# Side-chain swaps in a minibinder for MOB kinase activator 3C

The starting design is a 63-residue minibinder that lays its second and third helices against MOB kinase activator 3C. All structures here are computed rather than measured, and each verdict on binding is a prediction drawn from a modeled interface.

Target sequence: MALCLKQVFSKDKTFRPRKRFEPGTQRFELYKKAQASLKSGLDLRSVVRLPPGENIDDWIAVHVVDFFNRINLIYGTMAERCSETSCPVMAGGPRYEYRWQDERQYRRPAKLSAPRYMALLMDWIESLINDEDVFPTRVGVPFPKNFQQVCTKILTRLFRVFVHVYIHHFDSILSMGAEAHVNTCYKHFYYFIREFSLVDQRELEPLREMTERICH

Starting binder: MLTFKEYVEAYFDKELSKLPGEPSKSEKVTLLFEGLYEYIGIIGDKSQKEAVSIMLELFEELK

Backbone model:
Amino acid sequence: MALCLKQVFSKDKTFRPRKRFEPGTQRFELYKKAQASLKSGLDLRSVVRLPPGENIDDWIAVHVVDFFNRINLIYGTMAERCSETSCPVMAGGPRYEYRWQDERQYRRPAKLSAPRYMALLMDWIESLINDEDVFPTRVGVPFPKNFQQVCTKILTRLFRVFVHVYIHHFDSILSMGAEAHVNTCYKHFYYFIREFSLVDQRELEPLREMTERICH
Amino acid sequence: MLTFKEYVEAYFDKELSKLPGEPSKSEKVTLLFEGLYEYIGIIGDKSQKEAVSIMLELFEELK
């Protein structure tokens, strides 16, 4: 069935629209610069570097929103293959189990299915991006002092999406012909988190061998 | 005004015409993803559910 994903994404479980930076702002121009640099054919290690004169938190904010949107789209295209039956526990192979924790329903770490984990994760990231106290959009409003800590948590959890889809849904990636696209998105993500030391290296272990092959 | 699907198809056809030879399936899929992302970036308010739905429809057309 050509449109099975529409059936999986019931009208009650819509991925929310992802806000872009407002045109006419400096952050929007920084976003455009980042996109143009990606399309230039430059080495991805060069592309992730902070441009001279730019604020590091602005640069991180632009990339977190961009990675969220791209990773959310990638997972969404294979979500019909990621079910309560196929993936009853959110995992990265047999060695890594990921439990969900938040400040709401899941104050204690909870063992959830992969599709449930992904839904909570994407909603949680969206809520942070839309929170003016975390990702301020008004001129002259500084980022909170813990901004990079929040971004580390977002990026660590986004890394787990890559782990799950590469390990548990690689056949879907290949059958779609999406390997080159997903690999490019992962390389960009990897070089970015390494450039700014945003994710603990121990969190990267589940994809260490693949990372060495793709990024080196 | 173009529909979401029409925008992605126009982006796809435009970028495909720039390639110097017969594009691989992987190159075509990459262009579909980039077209969808470009559209989401322009509109900003569309549901990613709609974007994913269109992507799957276009993948079936590539078969």

On helix 2, the binder's Phe33 sits in a largely nonpolar patch formed by the target's Leu73, Ile74, Thr77, Met176 and His181. Nearby, binder residues Glu34 and Glu38 form salt bridges with the target's Arg70 and Lys39. Helix 3 extends the interface toward a target loop carrying Phe9 and Phe15. Each trial modifies the working design, the highest-ranked sequence so far, and is compared with it.

1. What does L56F do to a helix 3 leucine that rests against the target's Leu5? Predicted binding is essentially unchanged, and the leucine stays. The binder adopts a different pose in which the phenylalanine has no consistent partner, so the larger ring apparently adds little.

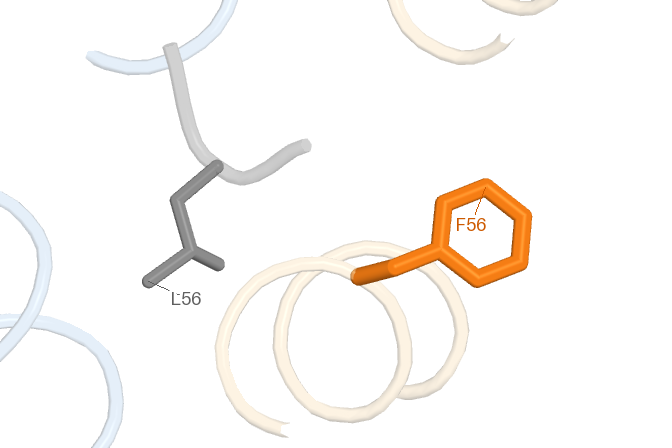
L56F, with the old binder overlaid on the new pose: the old side chain is gray and the new one orange, while target residues, blue in other close-ups, are too distant to appear. Dashes in these pictures mark polar contacts in a single prediction; the text goes by what most predictions agree on, which may be fewer bonds.

2. How does the pair K25F/E57A fare? The binder's Lys25 hydrogen-bonds to the backbone of target Ser175 and touches target Gly177, while its Glu57 has no lasting contact. The variant ranks lower and is dropped. It yields no reliable pose. Phenylalanine cannot supply the lysine's hydrogen bond, which may matter, but either swap could be responsible.

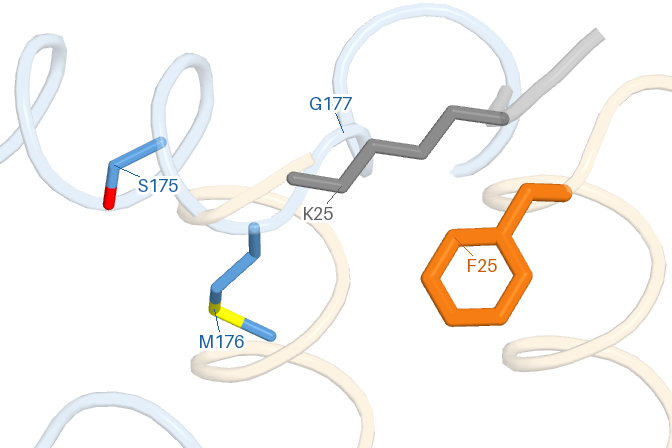
K25F overlaid on the earlier pose, beside target Ser175, Met176 and Gly177.

3. What happens when I40F puts a ring on helix 2, where isoleucine only grazes the target's Arg20? Predicted affinity decreases sharply, so isoleucine remains. The variant cannot be placed on the target with confidence. A bulky ring may fit poorly here, though there are no dependable contacts to confirm that.

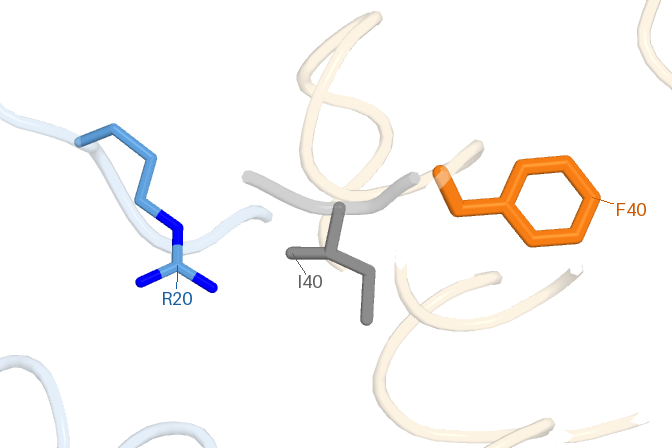
I40F superimposed on the earlier pose, near target Arg20.

4. In a binder loop, Lys46 just brushes the target's Pro17, so what comes of K46V? Predicted binding is greatly improved, and this becomes the working design. The valine itself only skims the target's Phe15, but the pose shifts, bringing the binder's Leu56 and Phe59 against target Thr77. The benefit may come from how the whole binder settles.

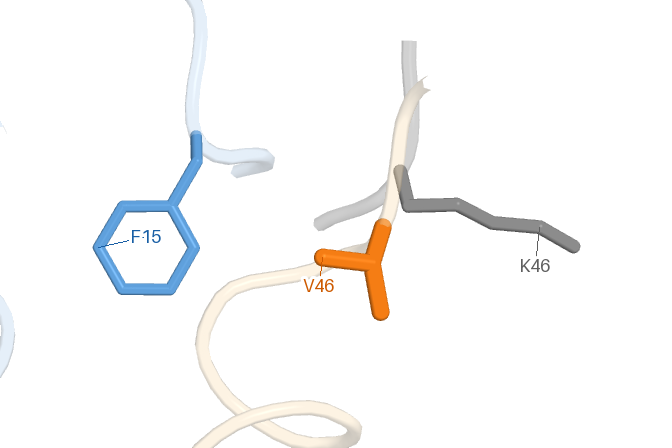
K46V next to target Phe15.

5. What is the effect of E34A/A51S? The binder's Glu34 pairs with target Arg70, whereas its Ala51 has no regular partner. The variant ranks far lower, and neither swap is kept. Alanine at 34 makes no stable contact, and the serine lightly touches target Phe15. The lost salt bridge is the likelier cause, although the trial does not separate the swaps.

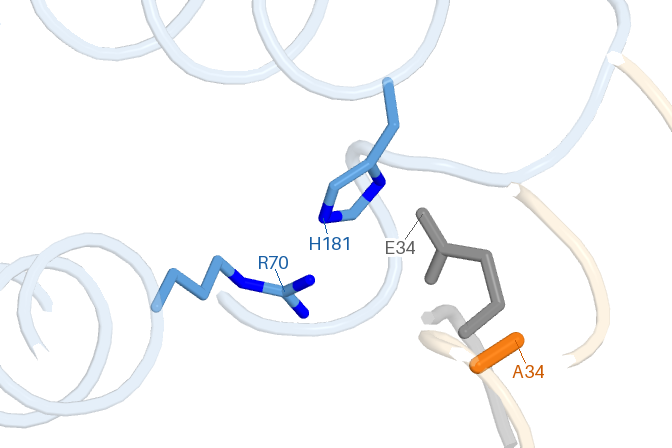
E34A with target Arg70 and His181.

6. How does the interface respond to L36K, at a leucine lying against the target's Leu73? The swap is computed to be strongly unfavorable and is discarded. Lysine still reaches the same target residue, but brings a charge to a nonpolar contact. The probable cost is partly shielding that charge from water with nothing to balance it.

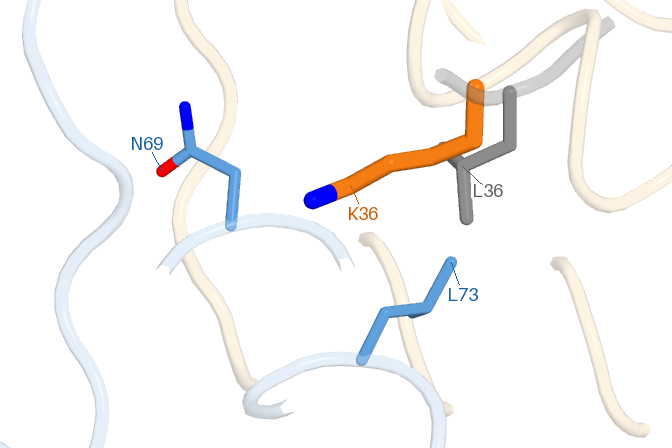
L36K beside target Asn69 and Leu73.

7. With the binder's Leu56 now resting on target Thr77, what does L56E do? Predicted binding is reduced, and leucine is retained. The glutamate gives up that packing and lies close to the target's Glu80, so repulsion between two negative charges is a plausible explanation.

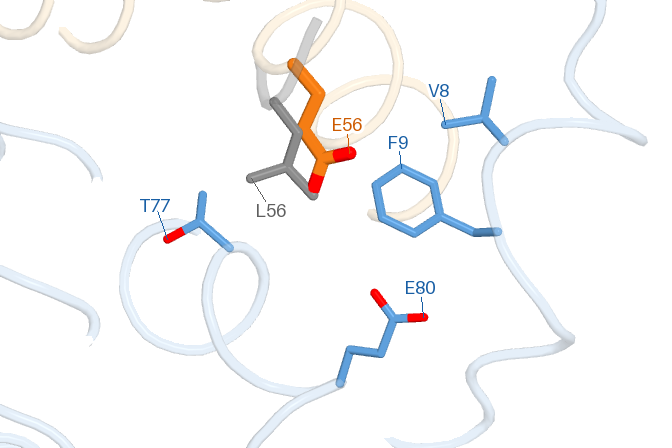
L56E among target Val8, Phe9, Thr77 and Glu80.

8. What follows from V29Y, which enlarges a side chain nestled against the target's Gly177 and Ala178? Predicted affinity decreases steeply, and valine stays. The tyrosine lies on target Met176 and Gly177 instead, while the binder's Lys25 loses its packing on that glycine. This close approach to the target seems to suit a compact residue.

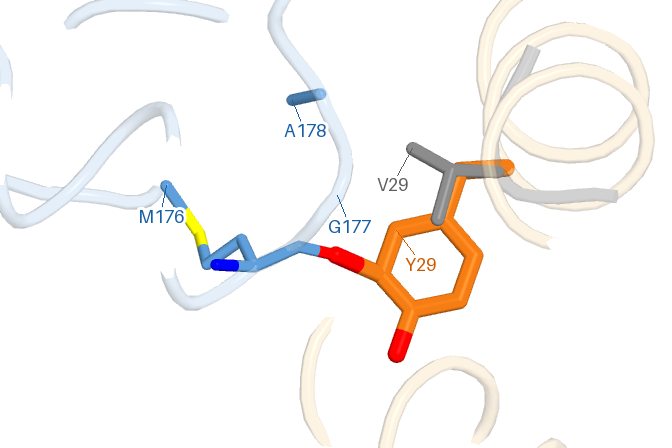
V29Y beside target Met176, Gly177 and Ala178.

9. Where does K49I/F59I rank? On helix 3, Lys49 hardly reaches the target's Asp12, and Phe59 leans on target Thr77 and Met176. It ranks higher, and both swaps enter the working design. The binder's Ile49 meets target Lys6, Phe9 and Lys11, while its Ile59 keeps only the methionine. Elsewhere, binder Ser26 gains hydrogen bonds to the backbone of target Gly177 and Ala180, and binder Ile40 settles on target Phe15. A better overall fit may explain the gain, but neither swap can take the credit alone.

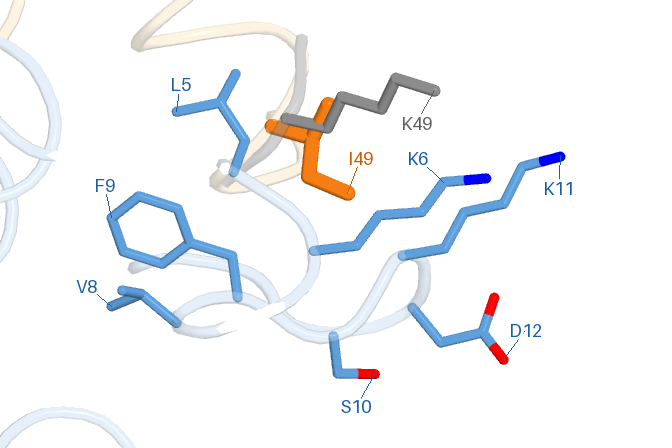
K49I with nearby target residues, including Lys6, Phe9, Lys11 and Asp12.

10. What does T30S/Q48K bring? The binder's Thr30 skims target Ala180 and His181, while its Gln48 lies against target Phe9, Lys13 and Phe15 and shares a backbone hydrogen bond with that lysine. The ranking hardly moves, so the working design stands. The serine keeps the light contacts, and the new lysine touches target Phe15 and hydrogen-bonds to target Asn72. Binder Ile40 loses a backbone hydrogen bond to target Arg16, and binder Val52 leaves target Leu5. Gains and losses may roughly cancel.

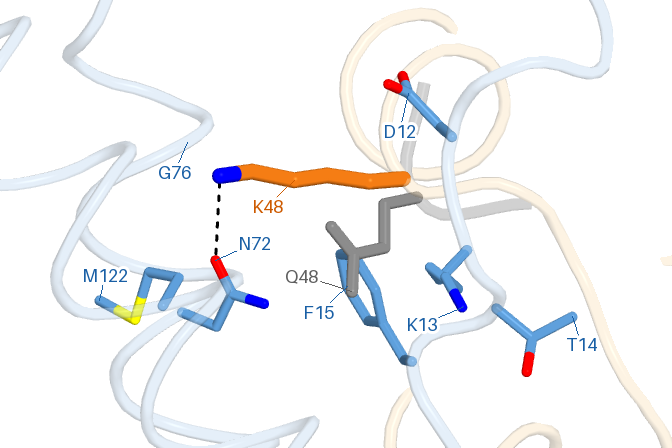
Q48K with surrounding target residues, including Lys13, Phe15 and Asn72.

11. How about L36R/I40Q? The binder's Leu36 contacts target Leu73, and its Ile40 touches target Phe15 and Asn69, with a backbone hydrogen bond to target Arg16. Predicted binding is greatly reduced, and the pair is set aside. Arginine still meets the target leucine, while glutamine lies on target Pro17 and Asn69. The pose shifts, and the losses include the binder's Glu34 salt bridge and Gln48 backbone bond. Charge at position 36 may again be costly, though the glutamine could contribute.

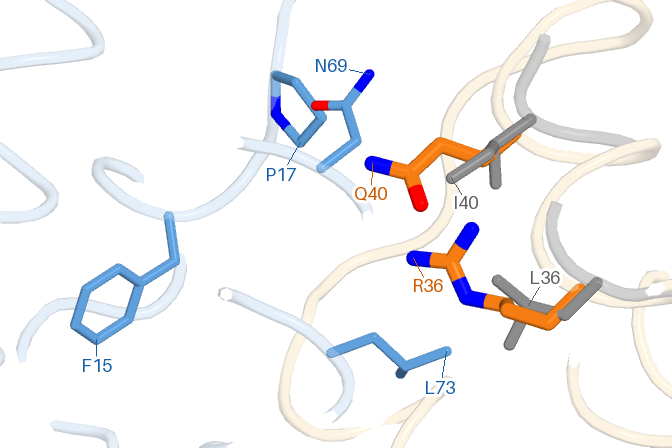
L36R/I40Q with target Phe15, Pro17, Asn69 and Leu73.

12. What changes with T30N, at a threonine in faint contact with the target's Ala180 and His181? Predicted affinity holds about level, and the swap is not adopted. Asparagine packs against the histidine and hydrogen-bonds to it. That bond may simply replace one with water, leaving little net benefit.

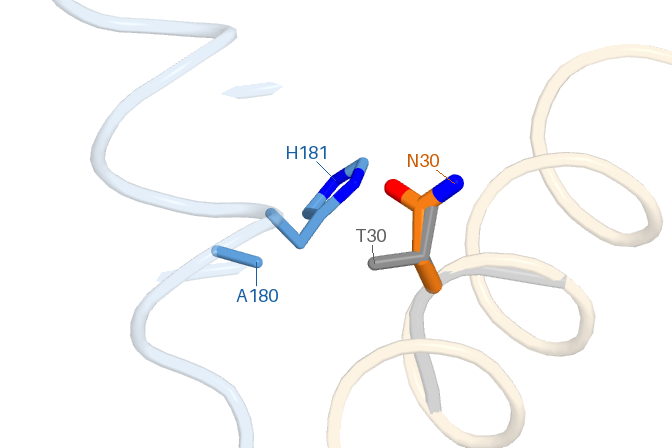
T30N near target Ala180 and His181.

13. The binder's Ala51 now sits against target Phe15, so what happens when A51G removes its methyl group? Predicted binding is about the same, and alanine stays. Glycine only grazes the ring, but the binder's Val46 now packs against it, perhaps making up the difference.

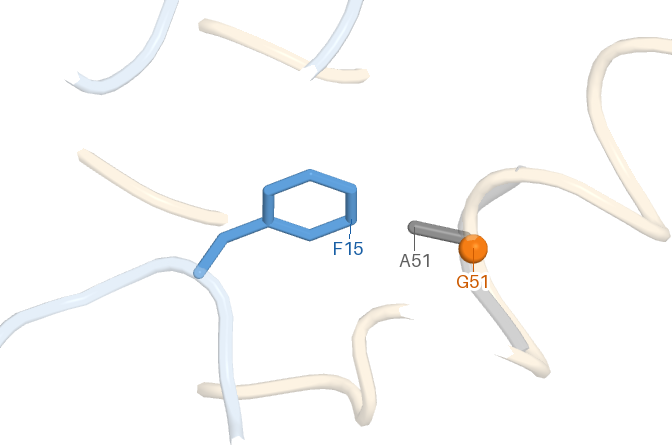
A51G beside target Phe15.

14. How does F33D/I40Q compare? The binder's Phe33 nestles among target Leu73, Ile74, Thr77 and His181, while its Ile40 contacts target Phe15, Arg16 and Asn69. The pair is computed to be highly unfavorable and goes no further. No trustworthy pose emerges. Replacing a central aromatic ring with a short, charged side chain is probably costly, but its effect cannot be separated from that of I40Q.

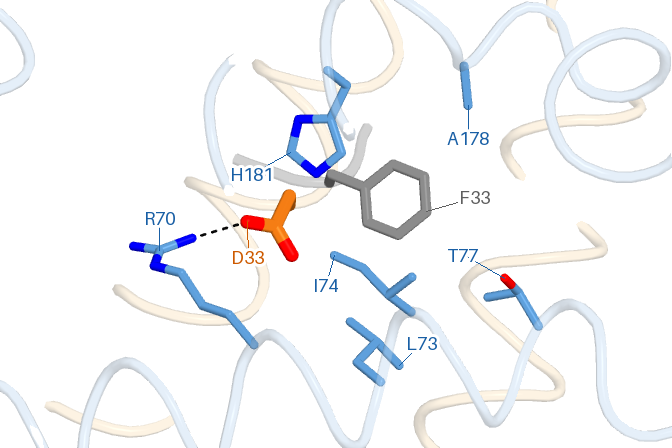
F33D with nearby target residues, including Leu73, Ile74, Thr77 and His181.

15. What does L36A do by shortening the side chain that meets the target's Leu73? Predicted affinity increases, and the swap joins the working design. Alanine scarcely reaches that leucine, which now contacts the binder's Met55. Binder Ser26 loses its bond to target Ala180, and binder Asp45 parts from target Thr14. A small side chain may let its neighbors settle better, which suggests that lysine's earlier penalty came from its charge or length.

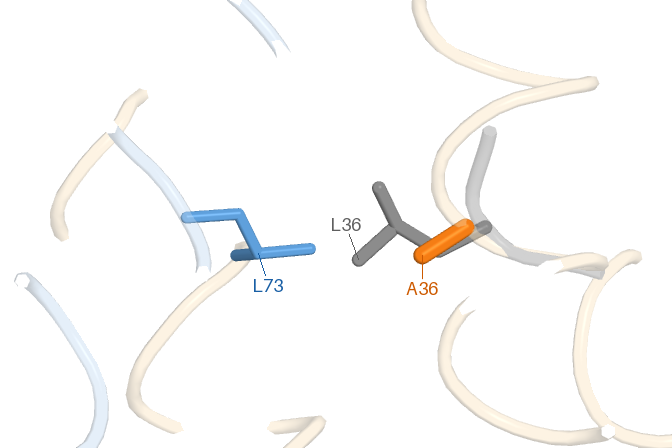
L36A next to target Leu73.

16. And M55Y, which replaces the methionine now lying on target Leu73? The variant ranks much lower, so methionine is kept. Tyrosine contacts target Thr77 instead, while binder Gln48 and Val52 pick up target Thr14 and Phe15, respectively. A rigid ring may be unable to follow the surface as flexible methionine does, although the contacts alone do not explain so large a drop.

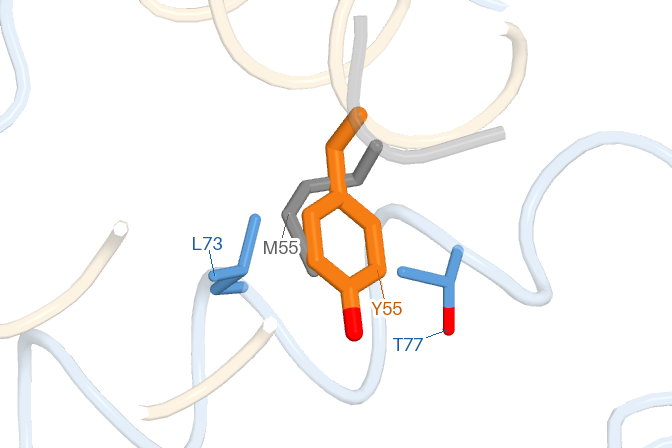
M55Y with target Leu73 and Thr77.

17. What comes of F33Y, which adds a hydroxyl to the ring seated among the target's Leu73, Ile74, Thr77 and His181? The swap is computed to be roughly neutral, and phenylalanine remains. Tyrosine preserves the packing and hydrogen-bonds to the threonine. Binder Ser26 and Val46 also gain bonds to the backbone of target Ala180 and Phe15. The price of burying a hydroxyl may offset these additions.

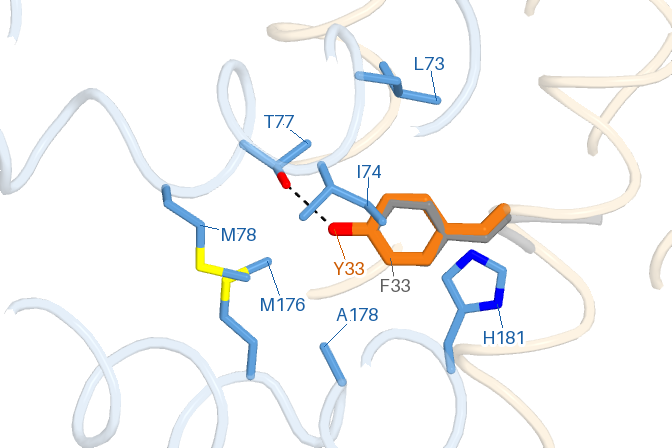
F33Y amid target residues including Leu73, Ile74, Thr77 and His181.

18. How does I49L fare, changing the branching of a side chain that touches the target's Phe9 and Lys11? Predicted binding is effectively unchanged, and isoleucine stays. Leucine holds no consistent target contact, which suggests that packing at this position contributes little and may not be what drives the gain in trial 9.

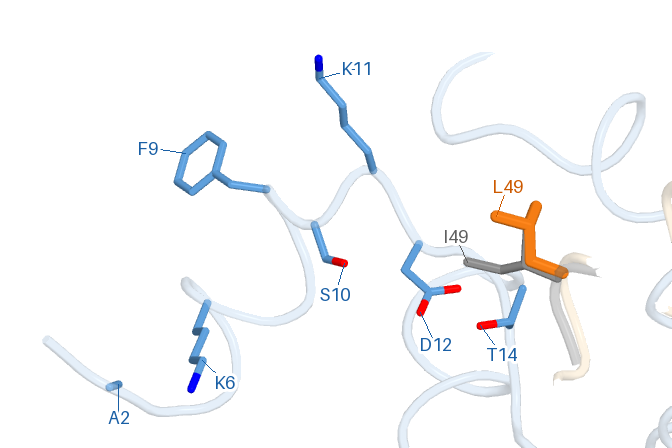
I49L near target residues including Lys6, Phe9 and Lys11.

The best design overall is the one from trial 15, carrying L36A/K46V/K49I/F59I. It ranks far higher than the start, and its interface is predicted with confidence.

Final binder: MLTFKEYVEAYFDKELSKLPGEPSKSEKVTLLFEGAYEYIGIIGDVSQIEAVSIMLELIEELK

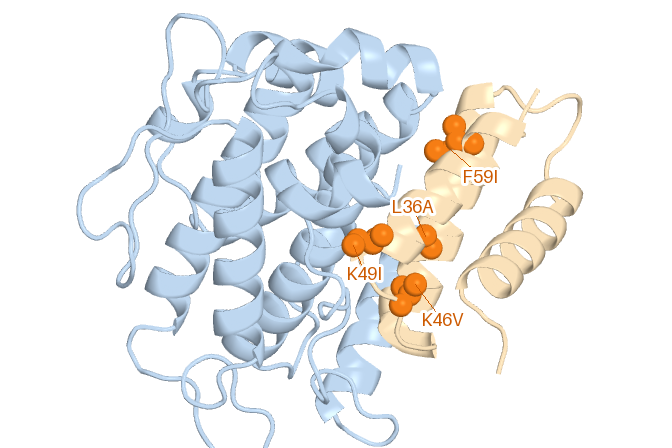
The final complex, with the target in pale blue, the binder in pale orange and side chains that differ from the start as orange spheres.

So what does this target want from a binder? On helix 2, the predictions favor an aromatic ring at position 33, either phenylalanine or tyrosine, against the target's Leu73, Ile74, Thr77 and His181. They also favor a compact valine at 29, a small alanine at 36 and isoleucine at 40. In the final model, binder Tyr37 hydrogen-bonds to target His181, and binder Ile42 meets target Phe28 and Tyr31. Around these, the binder's Glu34 and Glu38 pair with target Arg70 and Lys39, and its Lys25 bonds to the backbone of target Ser175, though none of these five residues is tested on its own.

In the binder's loop, valine in place of lysine at 46 gives the largest predicted gain despite little direct contact. The favored helix 3 presents a mostly nonpolar face: Ala51 on target Phe15, Val52 on target Phe9, flexible Met55 on target Leu73, Leu56 on target Thr77 and Ile59 on target Met176. Binder positions 30, 48 and 49 tolerate some variation, and extra hydrogen bonds do not by themselves lift the ranking.

The predictions disfavor a positive charge at binder position 36, a negative charge at 56 beside the target's Glu80, and bulky rings at 29, 40 or 55. With less certainty, because the evidence comes from paired swaps, they also argue against giving up the lysine at 25, the ring at 33 or the salt bridge at 34.